User: The target is a THIF-type NAD/FAD binding fold domain-containing protein from Archaeoglobi: MKHFFWKNLMDEKKIDQMKNFSVGVIGSRLIFEILWRSGVGCIKYISDYITNFDVILDCSINPLEANNYDIVHPKSDDSCVISYLYPESKNELKSLLKGVDLVIAHKNVAQVAEVAEEVGCPFIPDIVTIFLPEGVRFREVIYPKVERDPISYTITCGLQALEVIRIFAGMKPITAPEALIVDPREGVKKIWLKTTV

The starting design is a 76-residue minibinder: MEEVLEKGKKILDEEKDPEKAAERVAEEAKNLNEKEILKLLIKLVEYLFEKGIGKNKDKIIELILVLAVLLMMKVQ

Here is the predicted structure of the unmutated complex.
Amino acid sequence: MKHFFWKNLMDEKKIDQMKNFSVGVIGSRLIFEILWRSGVGCIKYISDYITNFDVILDCSINPLEANNYDIVHPKSDDSCVISYLYPESKNELKSLLKGVDLVIAHKNVAQVAEVAEEVGCPFIPDIVTIFLPEGVRFREVIYPKVERDPISYTITCGLQALEVIRIFAGMKPITAPEALIVDPREGVKKIWLKTTV
Amino acid sequence: MEEVLEKGKKILDEEKDPEKAAERVAEEAKNLNEKEILKLLIKLVEYLFEKGIGKNKDKIIELILVLAVLLMMKVQ
């Protein structure tokens, strides 16, 4: 059951649109948790192992993590969550991600970006921006080095989930080469990604 | 914004239900502009991290979700 405790803050019609979309989530349990609670209709969660200590505590009782080795088709009236191990080959990854509406990756970012481009899917890396199929490609930017701490990572995940919600609601997201960087001392900084072309 | 931050901390301390806590914070923040909401989010997440990440995980997640929705409404 998905929680919408902001009923007075957001149009219910736009919230209901979330159930019509599917997302591939690679390497972030936190993004998965946020998107699941946001009412996204189908999530393909792709991960290497249950290795994060905080996630391990949750996953010991969470059936979604127990299925990292097998495809589970949840028998649910209104949602679809399927767990996968990160595949050995790019072609297998492409097959897993075919047909999703958006892909977000916090691990293996460059390979996932390449696959997202090949399947024509919007792609969110580990900063706050979206690479649209018709726009600047991930491989065409000089990707910035961003310091990560638990607070900035957590806020980054929230801002990325907002961009997913915005694009699914038909709003204009933050699109490459524009990006947001969360700095715990300076707040949210807007940057312009340098391109090779 | 400092008044809303102090009220937000009090709500997070007193309200045991993570969903209700996040909703009450969003209600206090509803008249803030986009920049103020982002600053509030950073400061409240920092506050919860200081008090204990594992203990406050559900509150952190619910707070992010509600404030992200509020931010979307302000940029429309």

Where do they meet?

Reply: Binder helices 3 and 4 lie against a mostly helical, largely hydrophobic site that includes the target's Phe5, Trp6, Ile155 and Leu162. The binder's Asp58 and Glu62 form salt bridges with target Arg37. All structures and outcomes here are computed rather than measured. Each step is compared with the reference, the best design so far.

User: Suppose Leu65 to Ile is introduced into the binder. What happens to binding?

Reply: It likely improves, and this becomes the reference. On helix 4, leucine touches the target's Phe5, Trp6, Arg37 and Ser38. Isoleucine keeps Trp6 and Arg37 and trades the others for Ile34, while binder Val45 gains target Thr154. Branching nearer the backbone may fit this spot better.

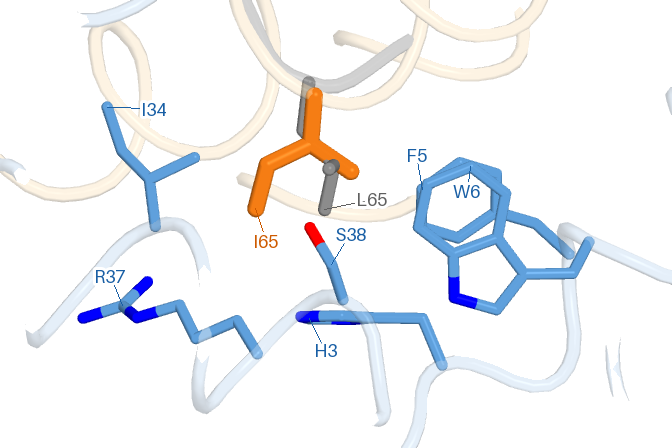
Leu65 to Ile, with the old side chain gray, the new one orange, and target residues including Trp6, Ile34 and Arg37 blue. Each close-up shows one of several predicted models, with close polar atoms joined by dashes; the text counts only contacts that most of the models share.

User: Is binding worse or better with Phe49 to Trp?

Reply: Worse, by prediction. Either ring, projecting from helix 3, rests on the target's Pro150 and Ile151, so the extra bulk finds no new partner. Meanwhile, binder Met72 loses target Arg166.

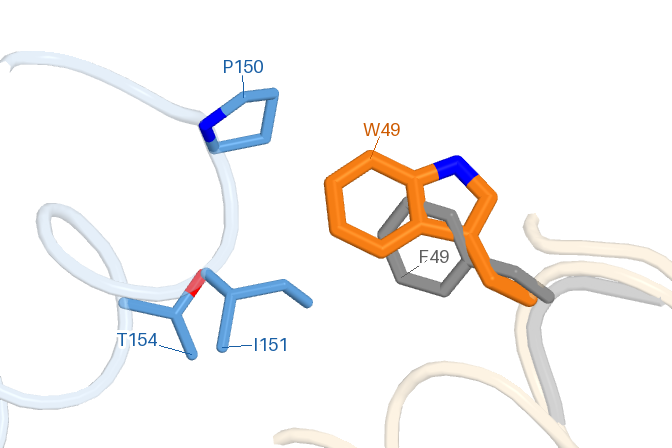
Phe49 to Trp near target Pro150, Ile151 and Thr154, with the old binder laid onto the new pose.

User: If the binder carries Phe49 to Tyr, does binding get stronger?

Reply: No, it is predicted to weaken. Tyrosine keeps the target's Pro150 and Ile151, reaches its Ile61, and hydrogen-bonds to its Thr154 and Pro150 backbone. Burying the hydroxyl may cost more than those bonds repay.

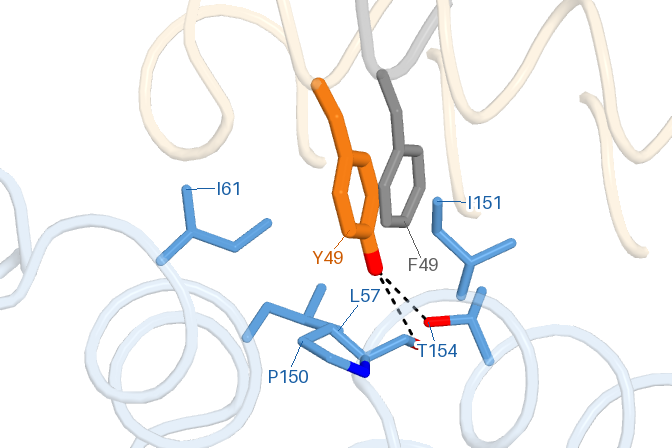
Phe49 to Tyr beside target Ile61, Pro150, Ile151 and Thr154.

User: Suppose the swap is Lys57 to Ile. What happens?

Reply: Probably little change, so the reference stays. Neither side chain at this helix 4 position makes lasting contact with the target.

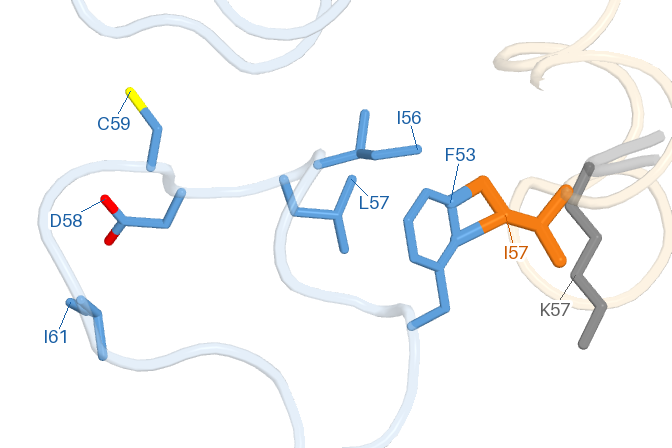
Lys57 to Ile, with target Phe53, Ile56 and Leu57.

User: Is binding worse or better with Glu62 to His?

Reply: It is predicted to be worse. The salt bridge from helix 4 to target Arg37 gives way to a glancing touch, as expected of a mostly uncharged histidine. The binder's Val45, Ile65 and Met72 also lose the target's Ile155, Arg37 and Ile165, respectively.

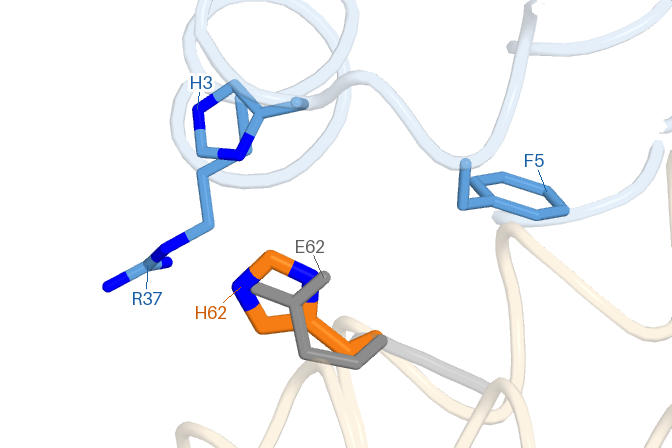
Glu62 to His near target His3, Phe5 and Arg37.

User: With Glu62 to Arg, does binding get stronger?

Reply: No, predicted binding is far weaker. The binder has no reliable placement, so its new contacts are unknown. Putting a positive charge where glutamate pairs with target Arg37 plausibly turns attraction into repulsion.

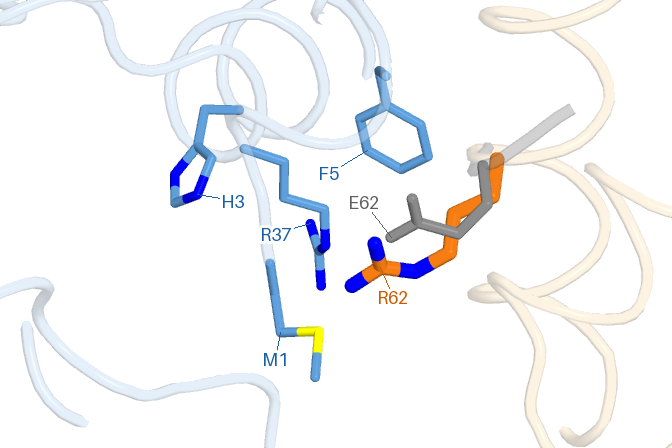
Glu62 to Arg, with target Met1, His3, Phe5 and Arg37.

User: Suppose Ile42 to Glu and Ala68 to Lys come together. What happens?

Reply: Binding probably weakens. On helix 3, Ile42 sits against target Ile155, whereas glutamate only brushes it and Gly187. On helix 4, lysine keeps alanine's contact with target Leu162, adds Ala161 and hydrogen-bonds to Ser38. Both swaps bring charge to a largely nonpolar surface, and either could be responsible.

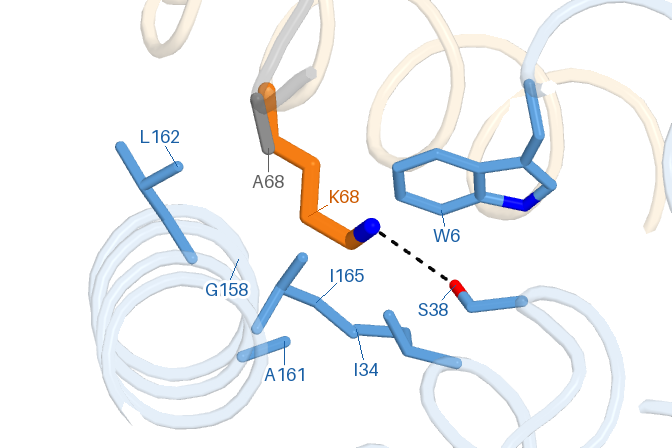
Ala68 to Lys among target Ser38, Ala161 and Leu162.

User: Is binding worse or better with Val69 to Phe?

Reply: Neither; the prediction is about the same, and the reference keeps valine. This helix 4 position holds on to target Trp6 and exchanges Leu9 for Phe5 and Met10, apparently an even trade of hydrophobic contacts.

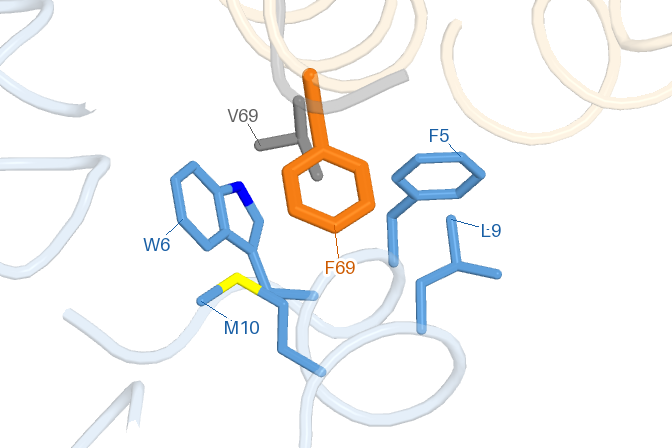
Val69 to Phe beside target Phe5, Trp6, Leu9 and Met10.

User: If the binder carries Ile65 to His, does it bind more strongly?

Reply: No, it is expected to bind far more weakly. Isoleucine nestles against the target's Trp6, Ile34 and Arg37, while the histidine variant cannot be placed with confidence. A polar ring probably suits that hydrophobic spot poorly.

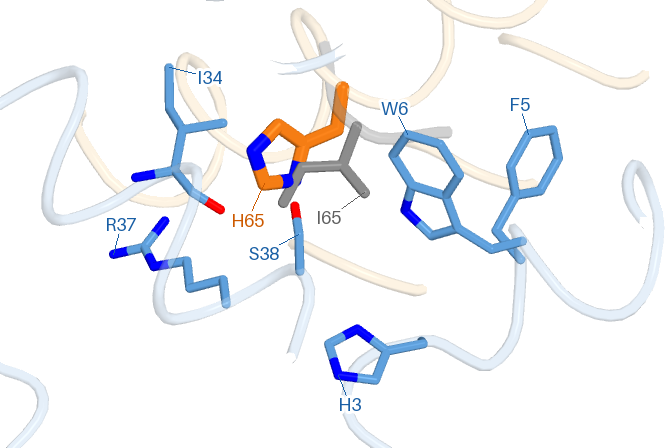
Ile65 to His, with target Trp6, Ile34 and Arg37.

User: Suppose Ile64 to Ser is introduced. What follows?

Reply: Binding probably weakens. From helix 4, isoleucine covers the target's Ile34 and Gly158, but serine only grazes Thr154 and Gly158. The binder shifts, gaining some contacts, such as its Ile42 with target Ile151, and losing others, such as its Ala68 with target Leu162. Nonpolar bulk here seems to help seat the helix.

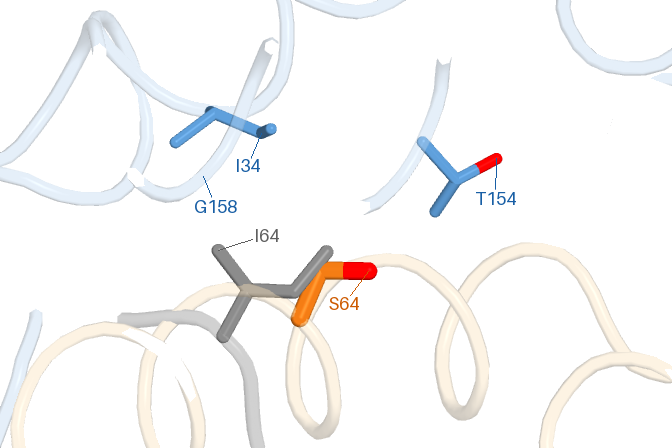
Ile64 to Ser near target Ile34, Thr154 and Gly158.

User: Is binding worse or better with Glu34 to Asp plus Phe49 to Trp?

Reply: Worse, as modelled. Binder position 34, on helix 3, has no stable target contact either way, and tryptophan still meets the target's Pro150 and Ile151. The binder moves: its Leu38 and Ile42 gain contacts while its Val45 and Ile61 lose some. Tryptophan is the likelier cause, since it also fares worse alone.

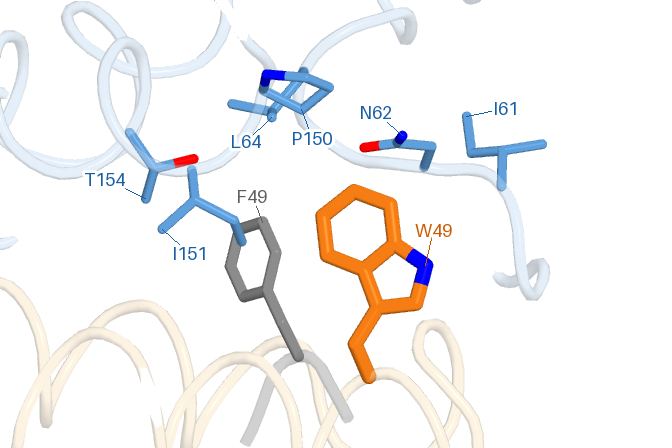
Phe49 to Trp, with target residues including Pro150, Ile151 and Thr154.

User: If the binder carries Ala68 to Asn, does binding get stronger?

Reply: Yes, it is predicted to get far stronger, and this becomes the reference. Asparagine retains the contact with target Leu162 and adds a hydrogen bond to the backbone of Gly158. Glycine leaves its backbone accessible, and a short amide seems well sized to reach it. Elsewhere, binder Ile65 gains target His3, and binder Met72 loses target Arg166.

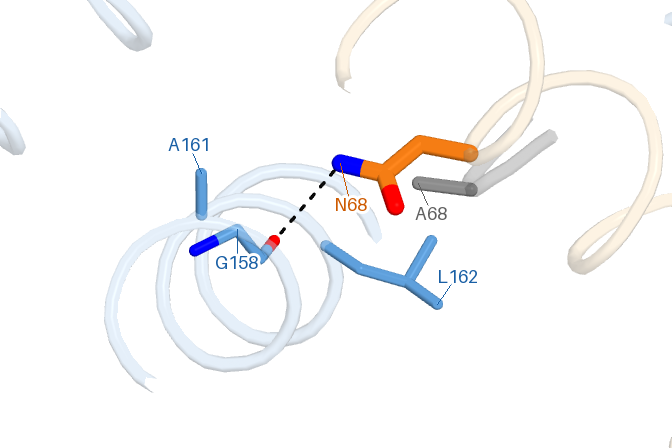
Ala68 to Asn beside target Gly158, Ala161 and Leu162.

User: Suppose Val66 to Ala and Val75 to Ser are introduced. What happens?

Reply: Binding likely improves, and both helix 4 swaps join the reference. Alanine gives up valine's contact with target Phe5. Serine hydrogen-bonds to target Arg166, which Val75 simply leans on, and binder Met72 regains that arginine. A polar partner may suit Arg166 better, but neither swap is tested alone.

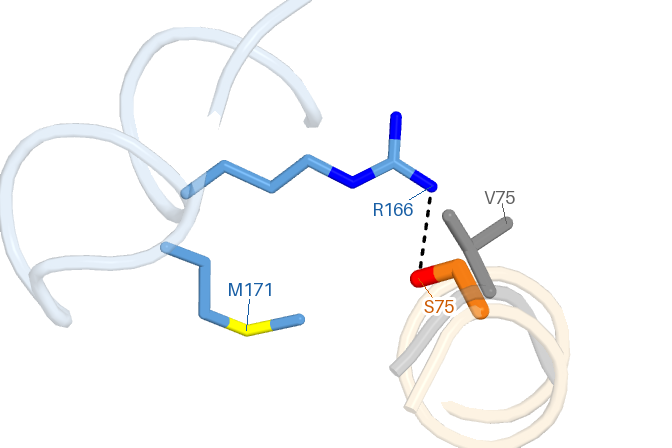
Val75 to Ser near target Arg166 and Met171.

User: Is binding worse or better with Glu23 to Ile and Asn68 to His?

Reply: Far worse, in the prediction. On helix 2, isoleucine keeps target Phe5 and adds Phe4. Histidine keeps target Leu162 and hydrogen-bonds to the backbone of Leu159 as well as Gly158, yet the binder's Leu38 and Ile64 lose those same residues, Leu159 and Gly158. The larger ring may crowd its neighbours, though the swaps' effects cannot be separated.

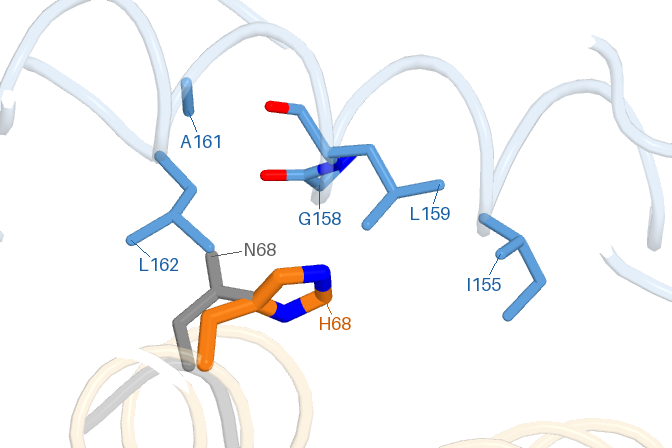
Asn68 to His among target Gly158, Leu159 and Leu162.

User: With Ile53 to Leu and Asn68 to Leu, does binding get stronger?

Reply: No, it is expected to weaken. In a binder loop, position 53 loses a faint touch on target Leu64. Leu68 lies against the target's Gly158 and Leu162 but cannot make asparagine's hydrogen bond. That loss is a plausible cause, although the loop swap may contribute.

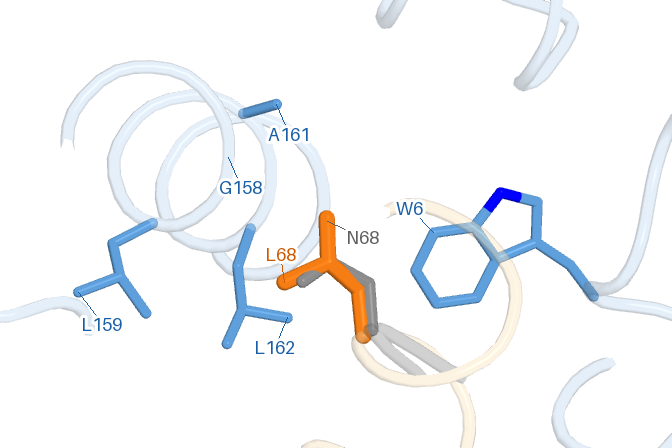
Asn68 to Leu near target Trp6, Gly158 and Leu162.

User: Suppose the swaps are Gly54 to Lys and Asn68 to Ala. What happens?

Reply: Binding probably weakens. Loop position 54 loses its light contact with target Glu65, and alanine keeps target Leu162 without the bond to Gly158. The earlier single swap at 68 suggests that removing asparagine is the main cost.

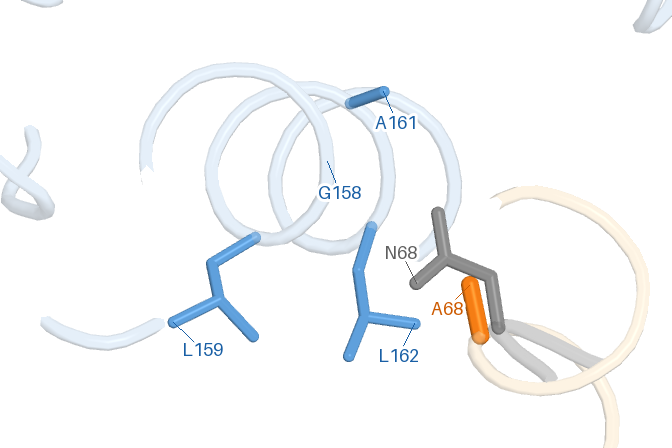
Asn68 to Ala beside target Gly158, Leu159, Ala161 and Leu162.

User: Which design comes out best overall?

Reply: The one combining Leu65 to Ile, Val66 to Ala, Ala68 to Asn and Val75 to Ser. It has a confidently modelled interface and is predicted to bind far better than the start: MEEVLEKGKKILDEEKDPEKAAERVAEEAKNLNEKEILKLLIKLVEYLFEKGIGKNKDKIIELIIALNVLLMMKSQ

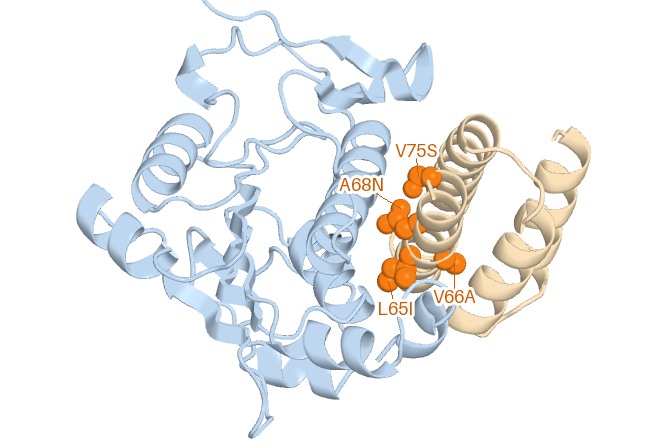
The whole final complex, target pale blue and binder pale orange, with side chains that differ from the start as orange spheres.

User: What does this target want from a binder?

Reply: The predictions favor a hydrophobic face on helix 4, with Ile64 over the target's Ile34 and Gly158, Ile65 against Arg37, and Met72 by Leu162 and Ile165. Binder position 69 accepts valine or phenylalanine. On helix 3, Ile42 and Val45 cover target Ile155, and Phe49 suits target Pro150 and Ile151 better than tryptophan or tyrosine does.

They also favor well-placed polar groups: above all Asn68 for the backbone of target Gly158, along with acidic residues at 58 and 62 for target Arg37, and possibly Ser75 for target Arg166. They disfavor histidine or arginine at 62, serine at 64 and histidine at 65. Designs with lysine, histidine or leucine at 68 also fare worse, though each carries another swap. An added hydrogen bond seems to help only when the side chain making it also fits.